Mutating a nanobody against a STAS/SEC14 domain-containing protein

The target is a STAS/SEC14 domain-containing protein from Cytophagales.

Target sequence: MIENSTIQLQYRPDLHVLVARWTAQSASDAIEAGYQALEQATQQYQAHRLLVDVRRRPVPTPEQAHWIAHVWLPQVAAACSPVRLRLAYLLSPAYEHSLQNAPSLQPSLQAVLAPNLPYDLRTFVEESAAMEWLQQG

Starting nanobody, numbered sequentially rather than by an antibody scheme: EVQLVESGGGLVQAGESLRLSCAASGSIAGASFLGWYRQPPGKQREGVAAIIPGGEIHYAESVKGRFAISKANAKNTVYLQMNSLRPEDTAVYYCKVNIKRQTYWGQGTQVTVSS

Predicted starting complex, target first:
Amino acid sequence: MIENSTIQLQYRPDLHVLVARWTAQSASDAIEAGYQALEQATQQYQAHRLLVDVRRRPVPTPEQAHWIAHVWLPQVAAACSPVRLRLAYLLSPAYEHSLQNAPSLQPSLQAVLAPNLPYDLRTFVEESAAMEWLQQG
Amino acid sequence: EVQLVESGGGLVQAGESLRLSCAASGSIAGASFLGWYRQPPGKQREGVAAIIPGGEIHYAESVKGRFAISKANAKNTVYLQMNSLRPEDTAVYYCKVNIKRQTYWGQGTQVTVSS
């Protein structure tokens, strides 16, 4: 188990899922450190199915969203190759609404939901649905 | 310690097929990962195909539909069937096996596809 004050990481070997939960203490300036820790845990456990719980994380800045979409995700997906990276983002309904009403974030949101990416990514508001979807692929 | 020996590489023309074999010196029945990687000239090594726990099979997008990974536990061998080869498939091909938290790599076998 890998922990820090920004993100809590737990690998579920019974499900082959790495569970990442941002904490209520997460500040906007700590988002990159949380993603670095998540990447390290992904490599440590040789995981390719990630539950990414952002319900308690602030909405990223446009620069952070761009980095996640164009740098972090492609990098982790490449490191998992030929095994396909699969991520379920767990959002609160309020968080989802905030993302949809943030025009500056739309280019990055569209980029991670585009067809033909080297990874599978979907958003969920119910954890059980996210976990079921992760285990299908 | 497990040794892996790849064979089956060579020079072929575009559109032809090759079958690579990776013979292990010990049992692969308990392996947590069986895979093929390739290193094209002047490029970084890249993943091609893998079998992971539960028998789940994954392929790089560039080889889907053309390549097929398989194994024969009784022969301690991993295979890569490569059909409809293209010049872009030219590379040194390596097998990788993870057993009991140890990673083993073969020495590589050259595949060259001419147009």

All structures and binding changes described here are computational predictions, not measurements.

The first mutant, carrying Glu56→Trp and His58→Glu in the binder's CDR2 loop, is predicted to bind far less tightly than the starting sequence. Originally, Glu56 forms a salt bridge with target Arg49, while His58 rests against target Val83 and hydrogen-bonds to the backbone of target Arg84. The mutant has no reliable bound structure, and either mutation could be responsible. The starting sequence remains the parent.

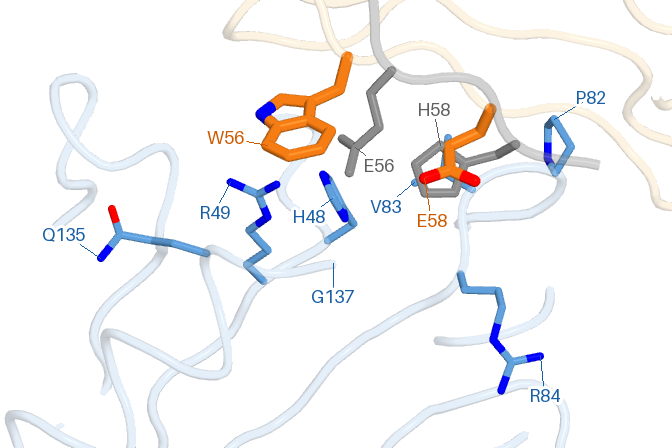
Glu56→Trp and His58→Glu near target Arg49, Val83 and Arg84, with old side chains in gray, new ones in orange and target residues in blue. Here and below, any dashes link polar atoms that lie close in one sampled model; some don't hold up in repeat predictions, and the text doesn't count them.

With His58→Gln and the CDR3 mutation Asn98→Lys, predicted binding is much worse. In the parent sequence, Asn98 only grazes target Gln46, so His58 has more contact to lose. Glutamine can form hydrogen bonds but offers no flat ring to lay against target Val83. That may matter, although the mutant cannot be placed with confidence and the lysine may also contribute. Neither mutation is kept.

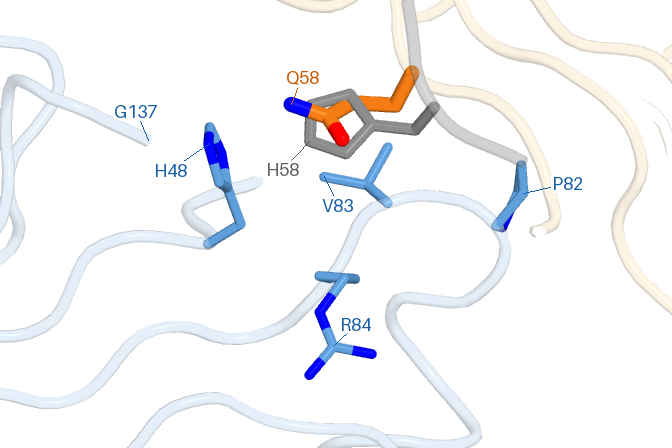
His58→Gln beside target Pro82, Val83 and Arg84.

The mutant combining His58→Tyr with Arg101→Gly in CDR3 is expected to associate far less readily than the parent sequence. Arg101 has no steady partner on the target at this stage, though glycine could loosen its loop. Tyrosine retains a ring at position 58, but it is larger and may be unable to reproduce the hydrogen bond to target Arg84. No convincing complex emerges, and the pair is dropped.

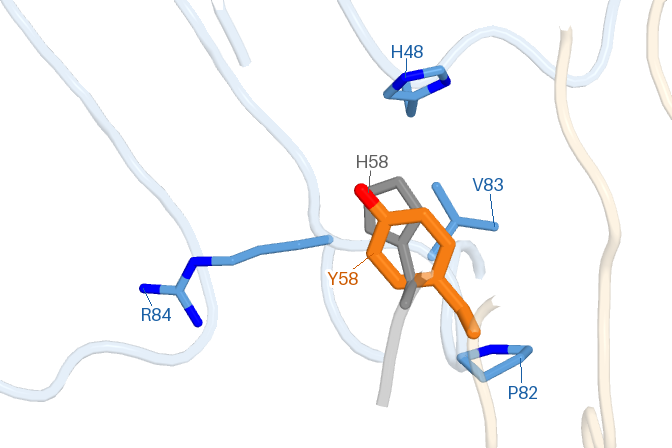
His58→Tyr beside target His48, Val83 and Arg84.

The binder bearing Gly55→Asp and Glu56→Trp, both in CDR2, is predicted to outperform the parent sequence. Position 55 makes no steady contact before or after. Trp56 gives up the salt bridge to target Arg49 and lies against target Gln136 and Gly137, while binder Ile52 gains contact with target His48. The broad indole ring plausibly covers the end of the target chain better than glutamate can, though the two mutations are not separated here. Both enter the parent sequence. Because tryptophan is accommodated, His58→Glu becomes the likelier cause of the first mutant's loss.

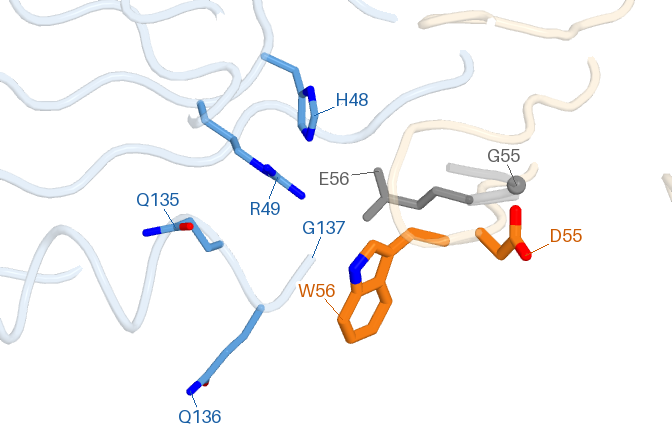
Gly55→Asp and Glu56→Trp near target Arg49, Gln136 and Gly137.

In silico, Ile52→Met with Asn98→Gln should sharply lower affinity. In the parent sequence, Ile52 of CDR2 sits against target His48 and Val83, and Asn98 now hydrogen-bonds to target Gln46. Both replacements are longer and more flexible, so either might overshoot a close contact, but there is no dependable structure to confirm this. The parent is unchanged.

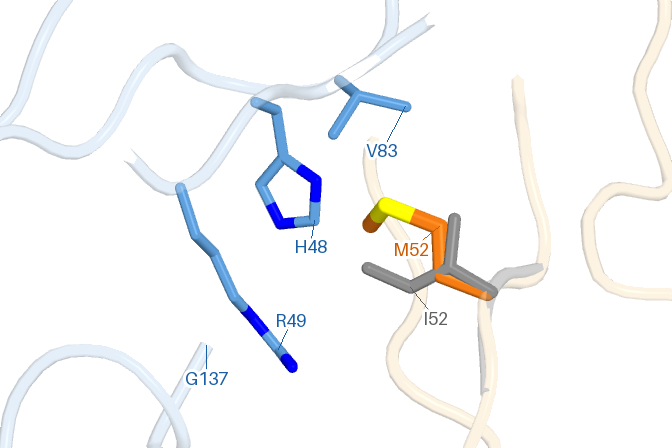
Ile52→Met, overlaid on the parent's pose, near target His48 and Val83.

The Trp56→Gln, His58→Met mutant is predicted to bind much less tightly than the parent sequence. It removes the ring that covers target Gln136 and Gly137 together with the ring that engages target Val83 and Arg84. Flexible side chains are probably poor substitutes for these flat surfaces. The mutant finds no well-defined position on the target and is discarded.

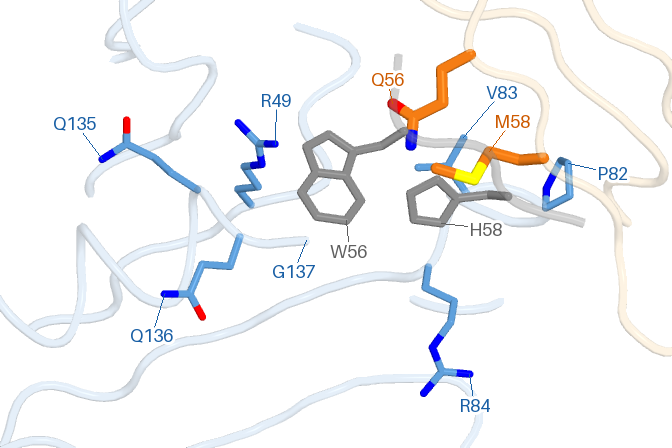
Trp56→Gln and His58→Met near target Val83, Arg84, Gln136 and Gly137.

With Ser32→Tyr in CDR1 and Tyr59→Met in CDR2, computed binding is far worse. Ser32 only brushes target His16, as Tyr59 does target Pro82, and such light contacts do not explain why no reliable complex is found. Tyrosine may be too bulky at position 32, or Tyr59 may support the binder's own structure. Both original residues stay.

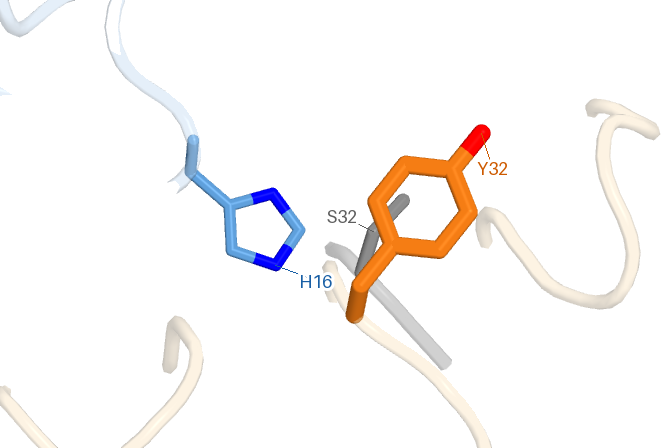
Ser32→Tyr beside target His16.

The single mutant Ile52→Val is expected to associate far more readily than the parent sequence. Valine keeps the contacts with target His48 and Val83, and the backbone of neighboring binder Pro53 gains a hydrogen bond to target Arg49. Valine is branched and nonpolar like isoleucine but has one carbon fewer, which probably lets the loop settle closer. A smaller side chain can thus help through a bond made by its neighbor. Val52 joins the parent sequence.

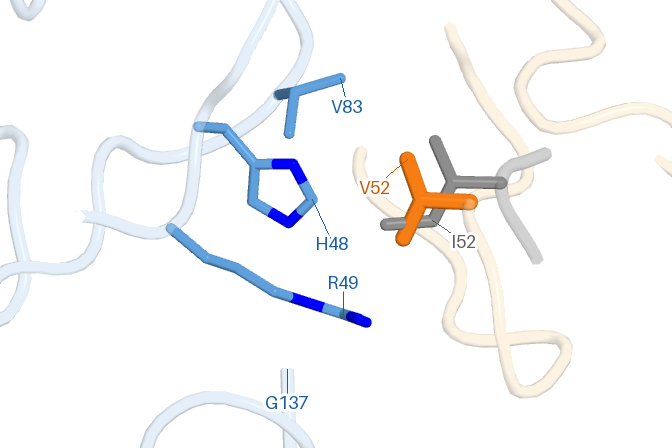
Ile52→Val among target His48, Arg49 and Val83.

The binder bearing Val52→His and the CDR3 mutation Lys96→Leu is predicted to fall far short of this new parent. Histidine puts a larger, polar ring where valine fits against target His48 and Val83, and leucine cannot make the hydrogen bond that Lys96 donates to target Gln46. Either could account for the lack of a credible complex, and neither is retained.

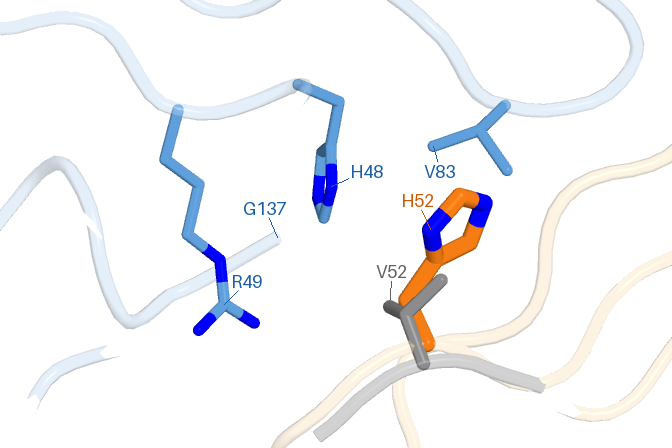
Val52→His, overlaid on the parent's pose, near target His48 and Val83.

By calculation, Pro53→Gly in CDR2 with Gln102→Glu in CDR3 should greatly reduce affinity. Pro53 leans on target His16 and makes the backbone hydrogen bond to target Arg49, whereas Gln102 has no lasting contact. Exchanging rigid proline for flexible glycine may unsettle the loop, though the added charge cannot be excluded as a cause. The mutant's placement is uncertain, and the parent stands.

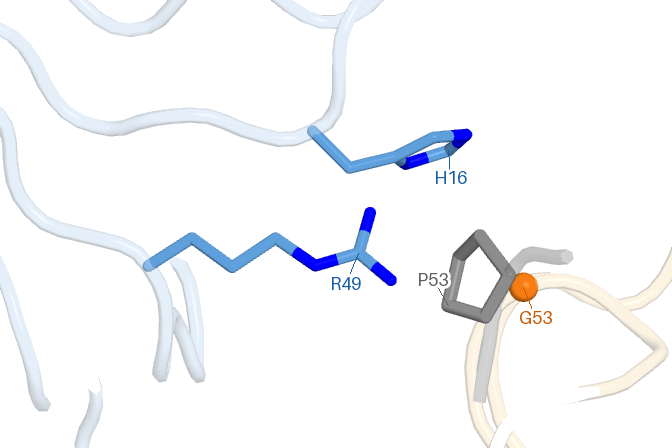
Pro53→Gly, overlaid on the parent's pose, near target His16 and Arg49.

The His58→Leu, Asn98→Ser mutant is predicted to bind far less tightly than the parent sequence. Leucine might cover target Val83 and Arg84, but its side chain cannot hydrogen-bond to the Arg84 backbone, and serine may be too short to reach target Gln46. No trustworthy structure results, and the pair is rejected. Every replacement of His58 has so far accompanied a large loss, although always alongside a second mutation.

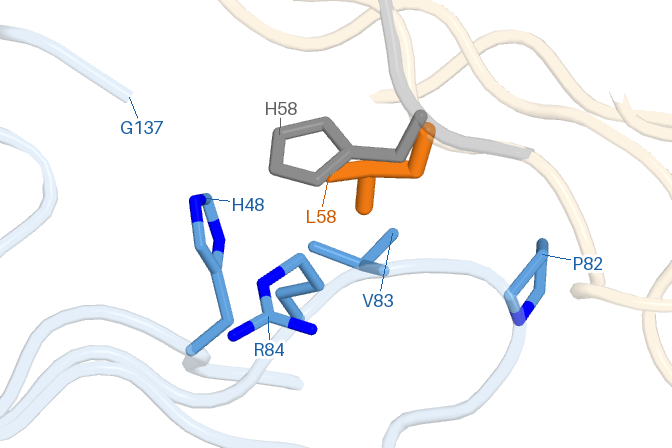
His58→Leu, overlaid on the parent's pose, near target Val83 and Arg84.

With Ser32→Glu and Asn98→Tyr, predicted binding is better. Where serine scarcely reached target His16, Glu32 lies against it and hydrogen-bonds to both it and target Tyr11. A carboxylate on a longer arm seems well suited to these two hydrogen-bond donors, and the tyrosine tried earlier at position 32 offered no such group. Tyr98, meanwhile, trades a hydrogen bond with target Gln46 for packing against it. The gain cannot be assigned to either mutation alone, and both pass into the parent sequence.

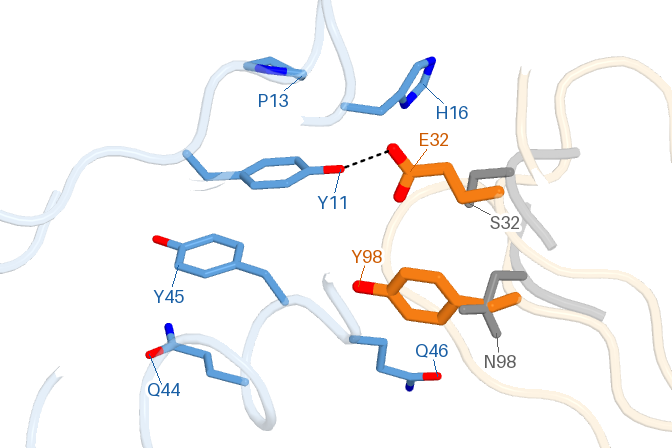
Ser32→Glu and Asn98→Tyr near target Tyr11, His16 and Gln46.

The Arg101→Met mutant is expected to associate about as readily as the parent sequence. Arg101 by now rests on target Tyr45, and methionine does the same, suggesting that this contact depends on a long side chain more than on charge. Binder Glu32 adds packing against target Tyr11, and binder Tyr98 against target Tyr45, without evident benefit. Arg101 is kept.

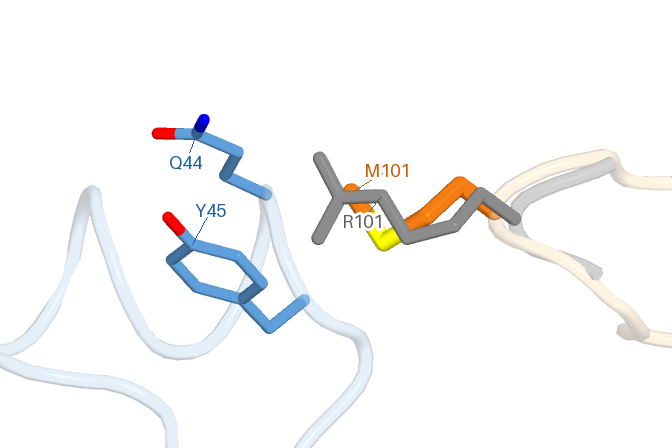
Arg101→Met beside target Gln44 and Tyr45.

The binder bearing the reversion Trp56→Glu is predicted to perform far worse than the parent sequence. Trp56 covers target Gln136 and Gly137 and, in this parent, also hydrogen-bonds to the backbone of target Gln135. Glutamate restores the salt bridge with target Arg49, and binder Tyr98 gains a hydrogen bond to the backbone of target Gln44. However, binder Glu32 loses its hydrogen bonds to target Tyr11 and His16, and binder Pro53 loses its bond to Arg49. This single mutation isolates the value of tryptophan, which appears to hold the binder in a position that supports contacts in both CDR1 and CDR2. Trp56 stays.

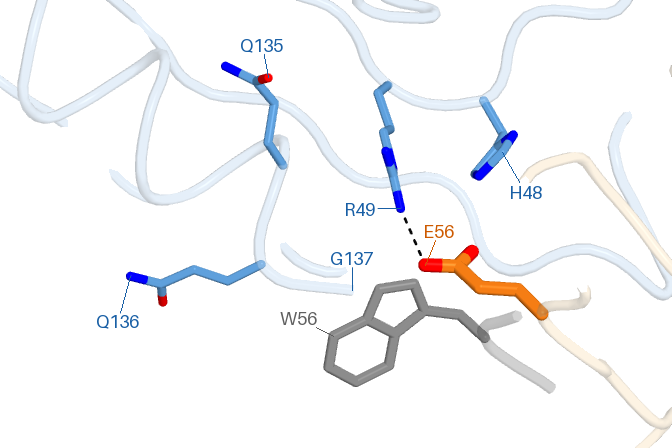
Trp56→Glu near target Arg49, Gln135, Gln136 and Gly137.

In silico, Pro53→Ser alone should lower affinity steeply. Serine could in principle make the same backbone hydrogen bond to target Arg49, yet no reliable complex is obtained. Like glycine before it, serine lacks the ring that meets target His16 and restricts the backbone, so proline probably both packs and shapes the loop. The parent sequence retains it.

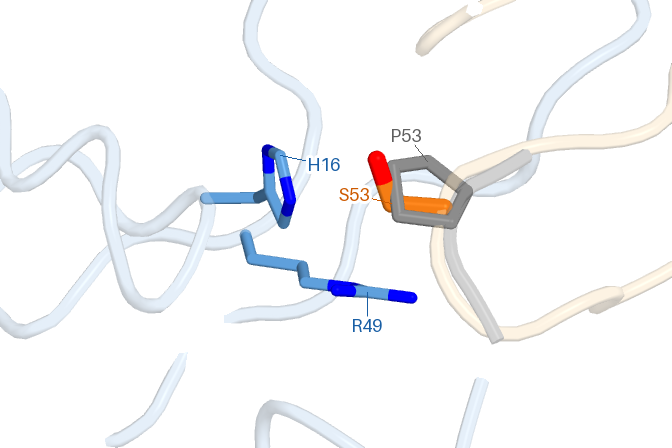
Pro53→Ser, overlaid on the parent's pose, near target His16 and Arg49.

The Val52→Thr, Tyr59→Gly mutant is predicted to bind much less tightly than the parent sequence. Thr52 still meets target His48 and Val83, and position 59 still skims target Pro82. The losses appear elsewhere, as binder His58 stops packing against target Arg84 and binder Arg101 leaves target Tyr45. Threonine's hydroxyl may suit the site less well than valine's methyl, or glycine may loosen the segment bearing His58. Neither mutation is adopted.

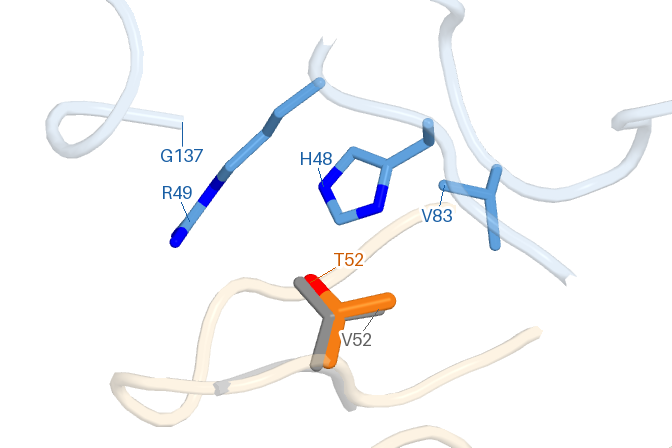
Val52→Thr among target His48, Arg49 and Val83.

The best design overall carries Ser32→Glu, Ile52→Val, Gly55→Asp, Glu56→Trp and Asn98→Tyr. It has a confidently modelled interface and is predicted to bind far better than the starting nanobody.

Final sequence: EVQLVESGGGLVQAGESLRLSCAASGSIAGAEFLGWYRQPPGKQREGVAAIVPGDWIHYAESVKGRFAISKANAKNTVYLQMNSLRPEDTAVYYCKVYIKRQTYWGQGTQVTVSS

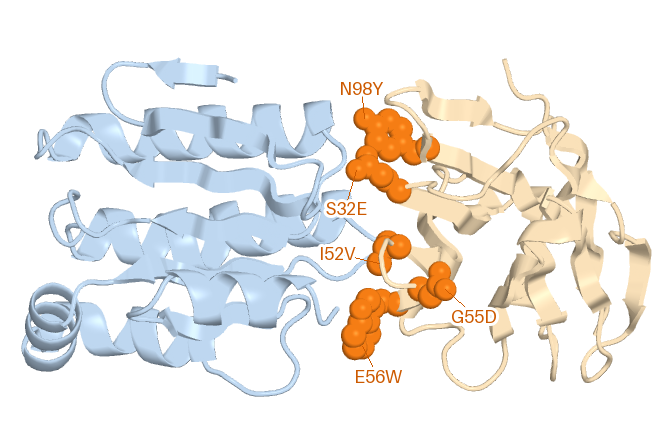
The final complex, with the target in pale blue, the binder in pale orange and side chains that differ from the start as orange spheres.

For this target, the predictions favor an interface built around the binder's CDR2. Single mutations support a small, branched, nonpolar valine at position 52 against target His48 and Val83, a rigid proline at 53 by target His16 and Arg49, and a broad tryptophan at 56 over target Gln135 to Gly137. Paired mutations point to histidine at 58, which combines packing with a hydrogen bond to the backbone of target Arg84.

Around this core, the favored design has a hydrogen-bond acceptor, Glu32, reaching target Tyr11 and His16, and aromatic Phe33 and framework Tyr37 against target Val83 and Pro82, respectively. Binder Lys96 and Thr103 hydrogen-bond to target Gln46 while Tyr98 packs against it, and either arginine or methionine at binder position 101 serves against target Tyr45. The predictions argue against trading Trp56 for a salt bridge or making position 53 flexible and, less certainly, against replacing His58 or placing a longer or polar side chain at 52.